An arginine stands out from a helix of the bacterial ribonuclease VapC, our target, with charged and polar neighbours on one side and a hydrophobic patch on the other. Our binder is a helical minibinder of 66 residues.

Target sequence: MKILDSDHCIAILRGRLDLQMQVGATEDLAVTSVSVAELMHGANRSQRPADNLARLDVLLAALVILPFDEATARRFGVLKAALEKSGSPLHDMDLQIASIALENNAPLVTHNRRHFSRIENLTREDWLAE

Starting binder: SDEELIYENGFLNLIEFTLKKFAEKGKKEGGYSPKLLAATQALQAKREAQKPIVARLRRESRARHQ

Predicted structure:
């Protein structure tokens, strides 16, 4: 199972990334509920919200939606305190996404690899890199 | 425009991917849900309405890459 960050979801929605070209037929793909909130916000504020919401619904129907729950919230607290102590803070949304990926032992697919490089044991992929 | 072509072709590719995943999810979950039915019906309707546009876009794409 691999977790798509919102940057990859946006690329898919805009036709810039074709999932059939990236993954085999049997590979499970996921998205975090944190990313879903971001995508819902973007779609609802867009110039064509009805079109973009319908397109988002098609994408989300193909993905496992991973929650930010008590276990991931506990990991978030530990990770945030550690990064603050080391002088390497991240924005809360990115840290919530990373906490979900760590709890699920799943690679995070993101173009924002520099931000996530500070997180030990987080496997990363980038399908938008040249 | 090329942007409209990319957007429309991308959406049809996404519909196809999701239909494949819907069939896979139905097997794993052992059942049918009203949400998945509604999404499938919407996908089928979108695909049928866009058939002439897709055929035109694919012909134009092939002509460019020959």
């Amino acid at each position: 199972m691999k977790i798509l960050d919102s940057d990859h979801c946006i690329a898919i929605l805009r036709g810039r990334l074709d999932l059939q070209m990236q993954v085999g037929a049997t590979e499970d793909l996921a998205v975090t509920s944190v990313s879903v909130a971001e995508l819902m916000h973007g779609a609802n504020r867009s110039q064509r919200p009805a079109d973009n919401l319908a397109r988002l619904d098609v994408l989300l129907a193909a993905l496992v939606i991973l929650p930010f729950d008590e276990a991931t919230a506990r990991r978030f607290g530990v990770l945030k305190a550690a990064l603050e102590k080391s002088g390497s803070p991240l924005h809360d949304m990115d840290l919530q996404i990373a906490s979900i990926a760590l709890e699920n032992n799943a690679p995070l697919v993101t173009h924002n690899r520099r931000h996530f490089s500070r997180i030990e044991n987080l496997t990363r992929e980038d399908w938008l890199a040249e | 425009s090329d942007e409209e072509l990319i957007y429309e072709n991308g959406f049809l590719n996404l519909i196809e991917f999701t239909l494949k995943k819907f069939a896979e999810k139905g097997k794993k979950e052992g059942g049918y849900s009203p949400k998945l039915l509604a999404a499938t019906q919407a996908l089928q309707a979108k695909r049928e309405a866009q058939k002439p546009i897709v055929a035109r876009l694919r012909r134009e794409s092939r002509a460019r890459h020959q």

Structures and outcomes alike are computed: a prediction of the interface, not an assay, decides each trial.

That arginine is the target's R55. The binder's first helix lies across it and continues over the target's V58, L59 and A62, with the second helix alongside. Each trial alters the working design, the best so far, and is compared with it.

## Trial 1: Position 24

The change is E to R at position 24, in the first helix, where the glutamate only grazes the target's A25 and T26. Once it is in the sequence, predicted affinity is about the same. The arginine rests against the target's A25 but finds no charged partner, which may be why reversing the charge matters so little. E24 stays.

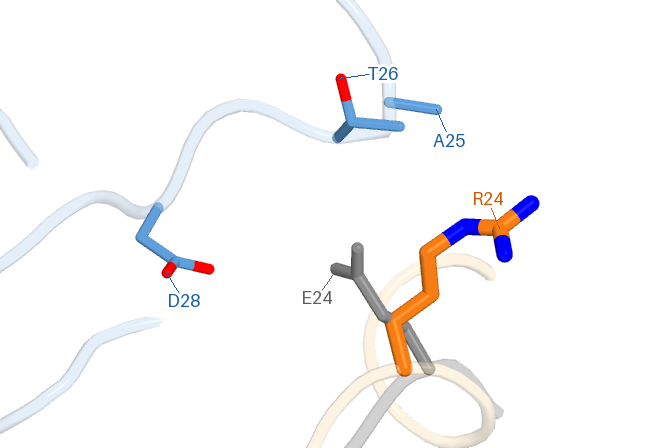
E to R at binder position 24 near the target's A25, T26 and D28, with the old side chain gray, the new one orange and target residues blue. Dashes in these pictures mark polar contacts in a single prediction; the text counts only contacts that most of the models share.

## Trial 2: Position 17

Next is F to L at position 17, where the ring nestles among the target's L19, Q20, V23, L29 and A62. I read the prediction as a loss for binding. The variant cannot be placed on the target with confidence, so its contacts are unknown. Leucine is also hydrophobic, but probably too small to span this patch. F17 stays.

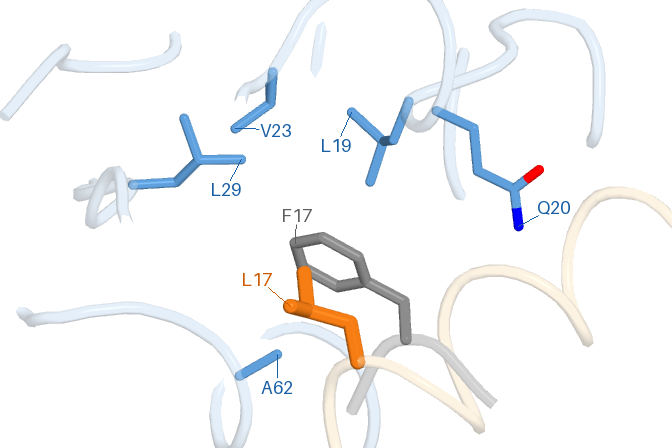
F to L at binder position 17, with the target's L19, Q20, V23, L29 and A62.

## Trial 3: Position 43

In the second helix, L to E at position 43 replaces a side chain that just brushes the target's V58. Think of this as a predicted upgrade to binding. The glutamate lies against the target's A54 and V58, and the binder's T40 also reaches that valine. The closer fit may outweigh a new approach of like charges, the binder's R47 and the target's R55. E43 joins the working design.

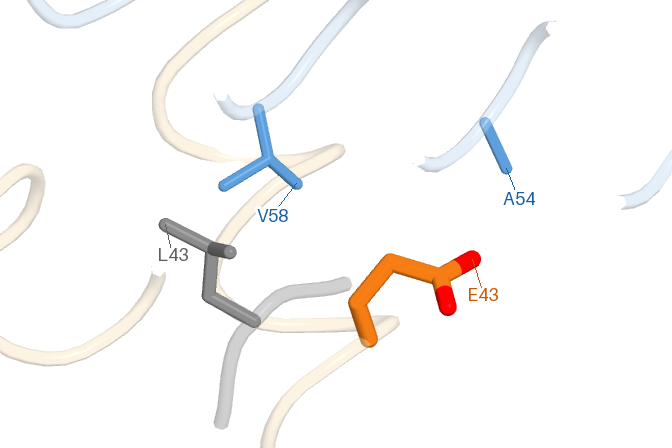
L to E at binder position 43, beside the target's A54 and V58.

## Trial 4: Position 43

E to Y at position 43 puts a ring where the glutamate meets the target's A54 and V58. The computed call is worse binding. Tyrosine holds no lasting contact. The binder's L36 leaves the target's D57 and A61, and its T40 leaves the target's V58, although its N13 gains contact with the target's D18. The bulky ring may keep the second helix from settling. E43 stays.

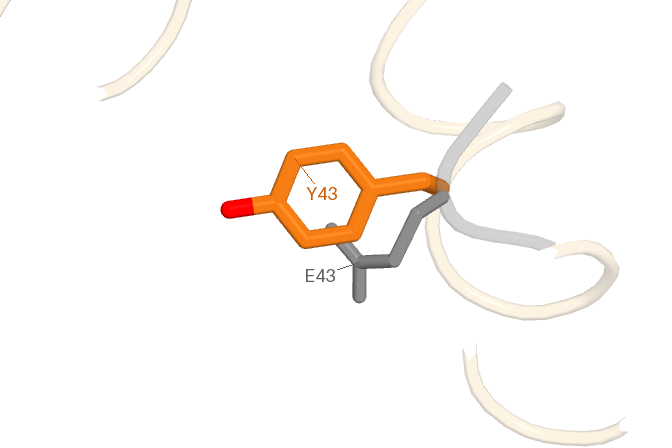
E to Y at binder position 43, with the old binder laid onto the new pose and no target residue close enough to draw.

## Trial 5: Position 7

The change is Y to R at position 7. The tyrosine leans on the target's R14 and R55 and hydrogen-bonds to its N52 and R55. Against the working design, modelled binding is logged as better.

Arginine still touches both target arginines and bonds to N52, while adding a salt bridge to the target's D51. The binder's E4 also pairs with the target's R48, and its E16 meets the target's Q20. The new charge pairs plausibly offset repulsion from the target's R48 and R55. R7 is carried forward.

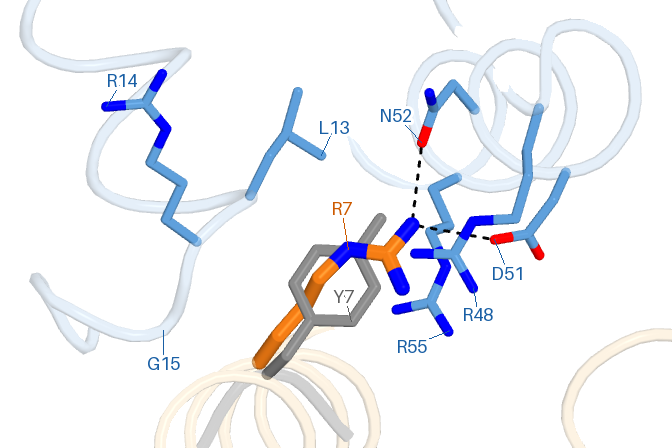
Y to R at binder position 7, among the target's R14, R48, D51, N52 and R55.

## Trial 6: Position 25

K to E at position 25 replaces a lysine in glancing contact with the target's D28. With glutamate in place, affinity is expected to be essentially unchanged. The new residue has no stable partner, and the binder's E16 loses the target's Q20. The lysine was probably contributing little, despite the opposite charge nearby. K25 stays.

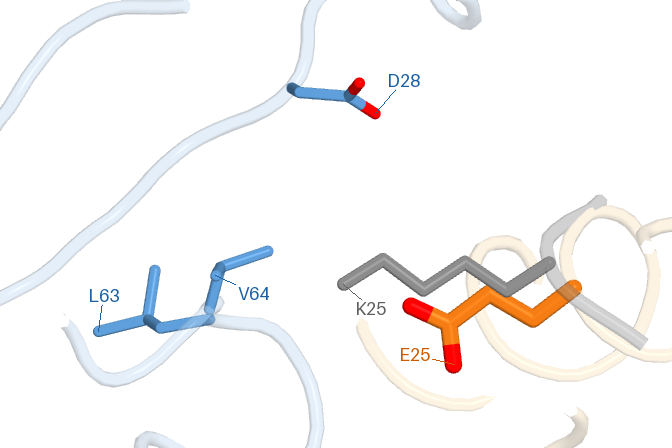
K to E at binder position 25, near the target's D28, L63 and V64.

## Trial 7: Position 43

Now comes E to R at position 43, where the glutamate currently touches the target's V58. As I see it, this is a predicted loss for binding. Arginine forms a salt bridge with the target's D51, but comes near its R55 and no longer sits on the valine. Repulsion and lost packing may cost more than the bridge returns. E43 stays.

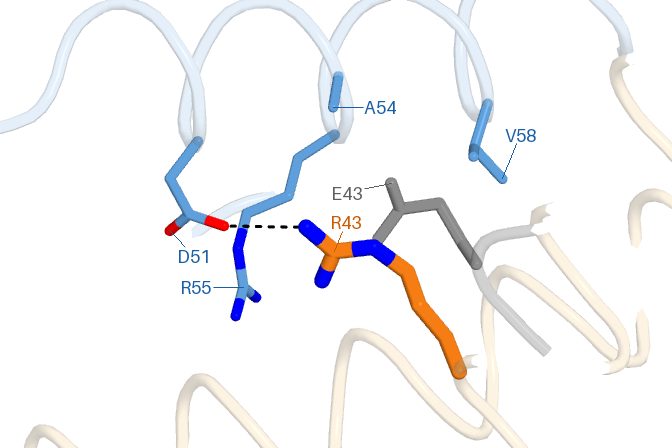
E to R at binder position 43, with the target's D51, A54, R55 and V58.

## Trial 8: Position 44

Q to K at position 44 alters a second-helix residue with no consistent target contact. Consider it neutral for modelled binding. Lysine finds no partner either, which likely explains the result, and the binder's E16 again slips from the target's Q20. Q44 stays.

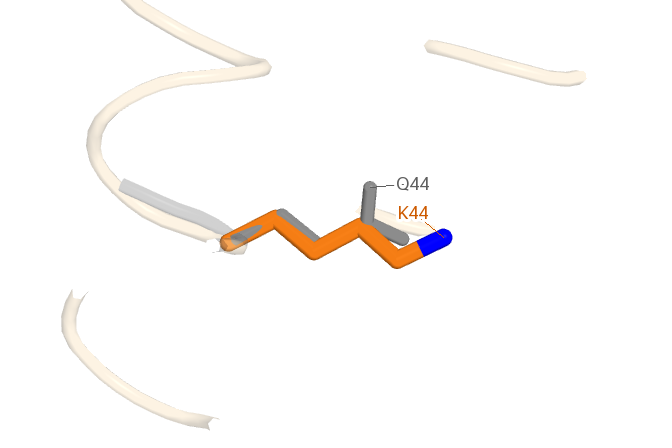
Q to K at binder position 44, with no target residue near enough to draw.

## Trial 9: Positions 7 and 13

This trial combines R to D at position 7 with N to R at position 13. The binder's R7 bridges to the target's D51, bonds to its N52 and lies along its R14 and R55. The binder's N13 touches the target's D18 and makes a backbone hydrogen bond with its Q20. The call on predicted binding is far worse.

Aspartate only skims the target's R14 and R55, and the binder's I6 and E16 lose their contacts. The new R13 keeps the backbone bond and gains a salt bridge to the target's D18. The lost network at position 7 seems the likelier cause, but neither change is tested alone. Both are dropped.

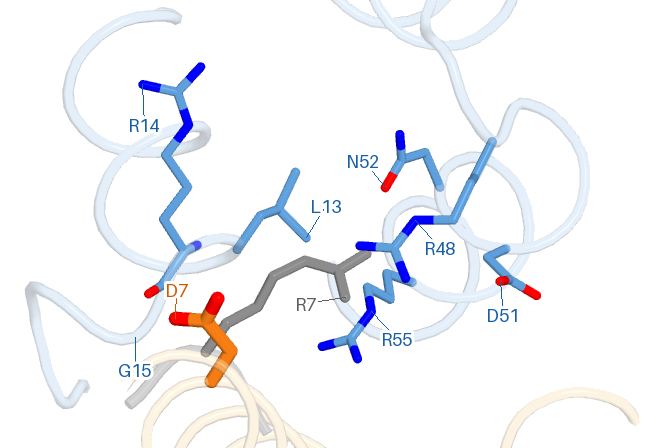
R to D at binder position 7, with the target's R14, R48, D51, N52 and R55.

## Trial 10: Positions 6 and 17

I to Q at position 6 comes with F to D at position 17. The isoleucine covers the target's G15 and R16, and the phenylalanine its L19, Q20, V23, L29 and A62. Once both changes are in, predicted affinity is far lower. No reliable pose emerges. Putting a charge against a hydrophobic patch is usually costly, which would fit the loss in trial 2, though the glutamine's share is unknown. Neither change is kept.

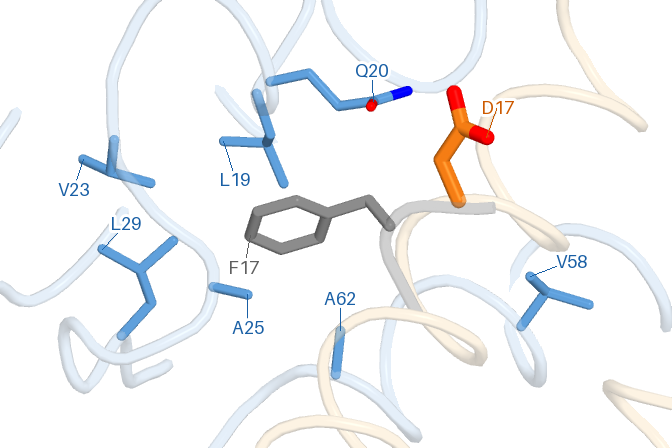
F to D at binder position 17, with the variant laid onto the earlier pose beside the target's L19, V23, L29 and A62.

## Trial 11: Positions 21 and 22

The changes are K to R at position 21 and F to R at position 22. The lysine hydrogen-bonds to the target's backbone at A25 and E27, while the phenylalanine rests on the target's A61. To my eye, the computed result is a loss for binding.

The pose shifts. R21 bonds to the target's backbone at G24 and E27, R22 scarcely reaches the target's A61, and the binder's E16, E24 and L36 lose contacts. Removing the ring may take away a hydrophobic support. The working design stands.

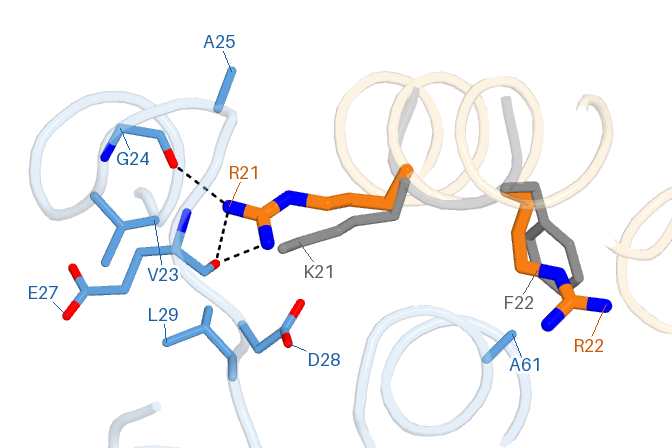
K to R at binder position 21 and F to R at 22, with the target's G24, A25, E27 and A61.

## Trial 12: Position 21

Here K to R at position 21 comes alone, replacing the lysine that bonds to the target's A25 and E27 backbone. Think of it as neutral for predicted binding. Arginine again bonds to the target's G24 and E27 backbone, while the binder's E16 and E24 lose contacts and its L36 gains the target's L60. Either long hydrogen-bond donor seems to serve, which points to position 22, alone or in combination, as the source of trial 11's loss. K21 stays.

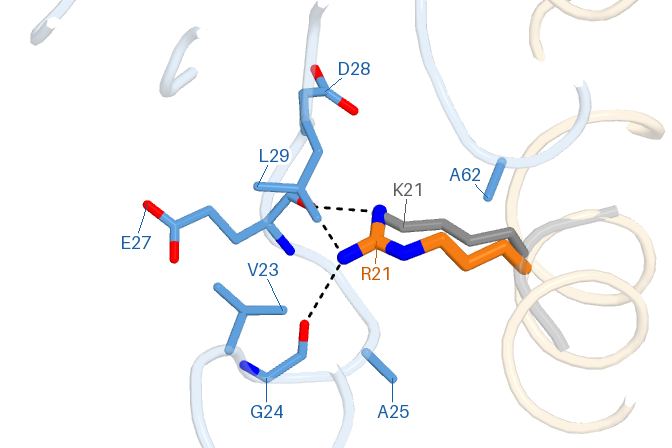
K to R at binder position 21, with the target's G24, A25, E27 and A62.

## Trial 13: Positions 24, 42 and 52

This trial makes E to M at position 24, A to K at position 42 and P to K at position 52. The glutamate touches the target's T26; the other two, in the second helix, have no regular partner. The modelled call is no real difference. Methionine keeps that contact, neither lysine engages the target, and the binder's F17 additionally reaches the target's A25. These positions appear peripheral, and none of the changes is adopted here.

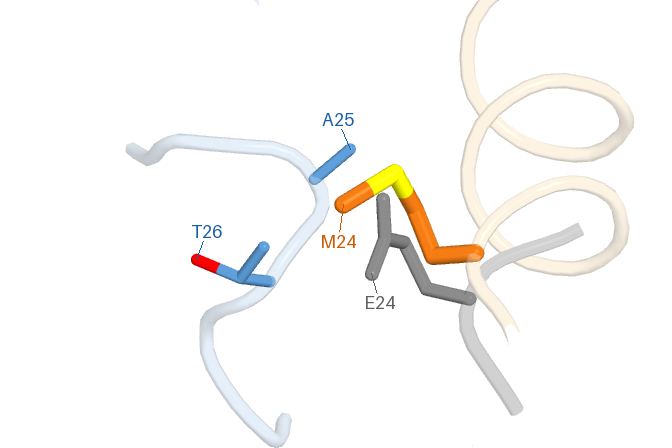
E to M at binder position 24, beside the target's A25 and T26.

## Trial 14: Positions 9 and 11

N to E at position 9 accompanies F to Y at position 11. The asparagine has no settled target contact, and the phenylalanine lies against the target's R55 and V58. Against the working design, the pair is logged as far better in predicted binding.

Tyrosine keeps the same partners, and glutamate gains none. The binder even loses E4's bridge to the target's R48, R7's contact with the target's R14 and N13's backbone bond to the target's Q20. The contacts do not explain the gain, and neither change can be credited alone. Both are carried forward.

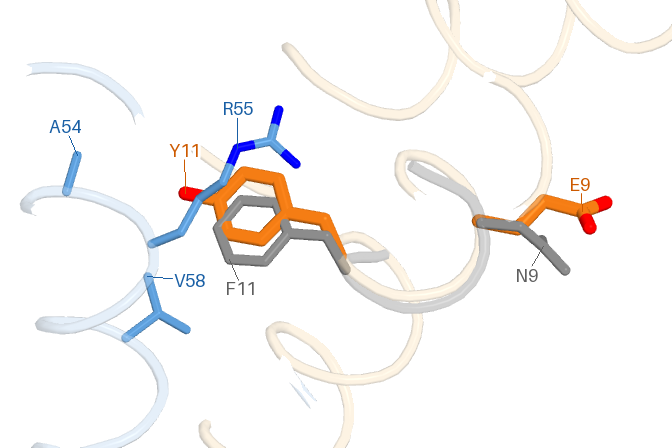
F to Y at binder position 11 and N to E at 9, with the target's A54, R55 and V58.

## Trial 15: Positions 26, 43 and 52

The changes are G to A at position 26, E to L at position 43 and P to K at position 52. Only the glutamate has a persistent contact, with the target's V58. With all three in the sequence, affinity is predicted to be higher.

Leucine keeps that contact, the binder's T18 gains one with the same valine, and the other new residues stay clear of the target. Replacing glycine and proline may steady the helices. Since glutamate beat leucine in trial 3, we cannot assume leucine drives this gain. All three join the working design.

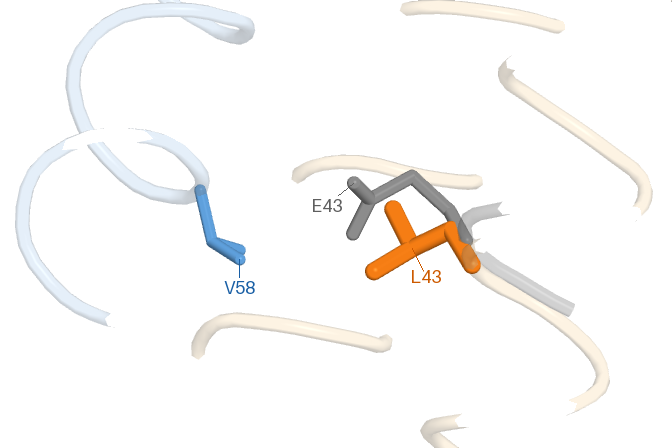
E to L at binder position 43, beside the target's V58.

## Trial 16: Position 7

R to Y at position 7 replaces the arginine that pairs with the target's D51, bonds to its N52 and leans on its R55. The way I see it, this is a non-event for predicted binding. Tyrosine touches the target's R14 and R55 and keeps the bond to N52. Losing the salt bridge may be balanced by shedding repulsion, so arginine's earlier advantage seems to depend on the surrounding sequence. R7 stays.

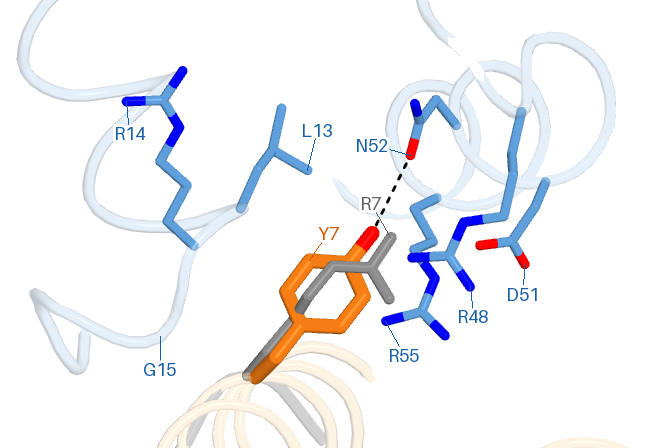
R to Y at binder position 7, among the target's R14, R48, D51, N52 and R55.

## What this target wants

The overall best is the design from trial 15, predicted to bind far better than the start, with a confidently modelled interface. Its new residues are R7, E9, Y11, A26 and K52.

Final binder: SDEELIREEGYLNLIEFTLKKFAEKAKKEGGYSPKLLAATQALQAKREAQKKIVARLRRESRARHQ

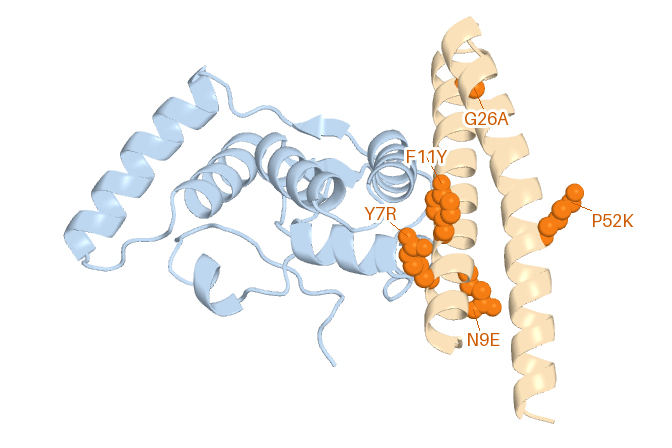
The whole final complex, with the target pale blue, the binder pale orange and side chains that differ from the start as orange spheres.

The predictions favor a first helix with a hydrophobic middle. The binder's F17 puts a large ring against the target's L19, V23, L29 and A62, and leucine is a poorer substitute. The binder's L14 and T18, never varied, cover the area around the target's V58, while its F22 extends the cover to the target's A61.

On either side, they favor long hydrogen-bonding side chains: arginine or tyrosine at binder position 7 for the target's N52, and lysine or arginine at 21 for the target's loop backbone. The binder's Y11, against the target's R55 and V58, is favored together with E9. In the second helix, glutamate or leucine at 43 can meet that same valine, with leucine favored in company with A26 and K52.

The predictions argue against shrinking binder position 17 and against tyrosine or arginine at 43. On the weaker evidence of combined changes, they also discourage aspartate at 7 or 17 and arginine at 22. The charge changes tried at binder positions 24, 25 and 44 make little predicted difference.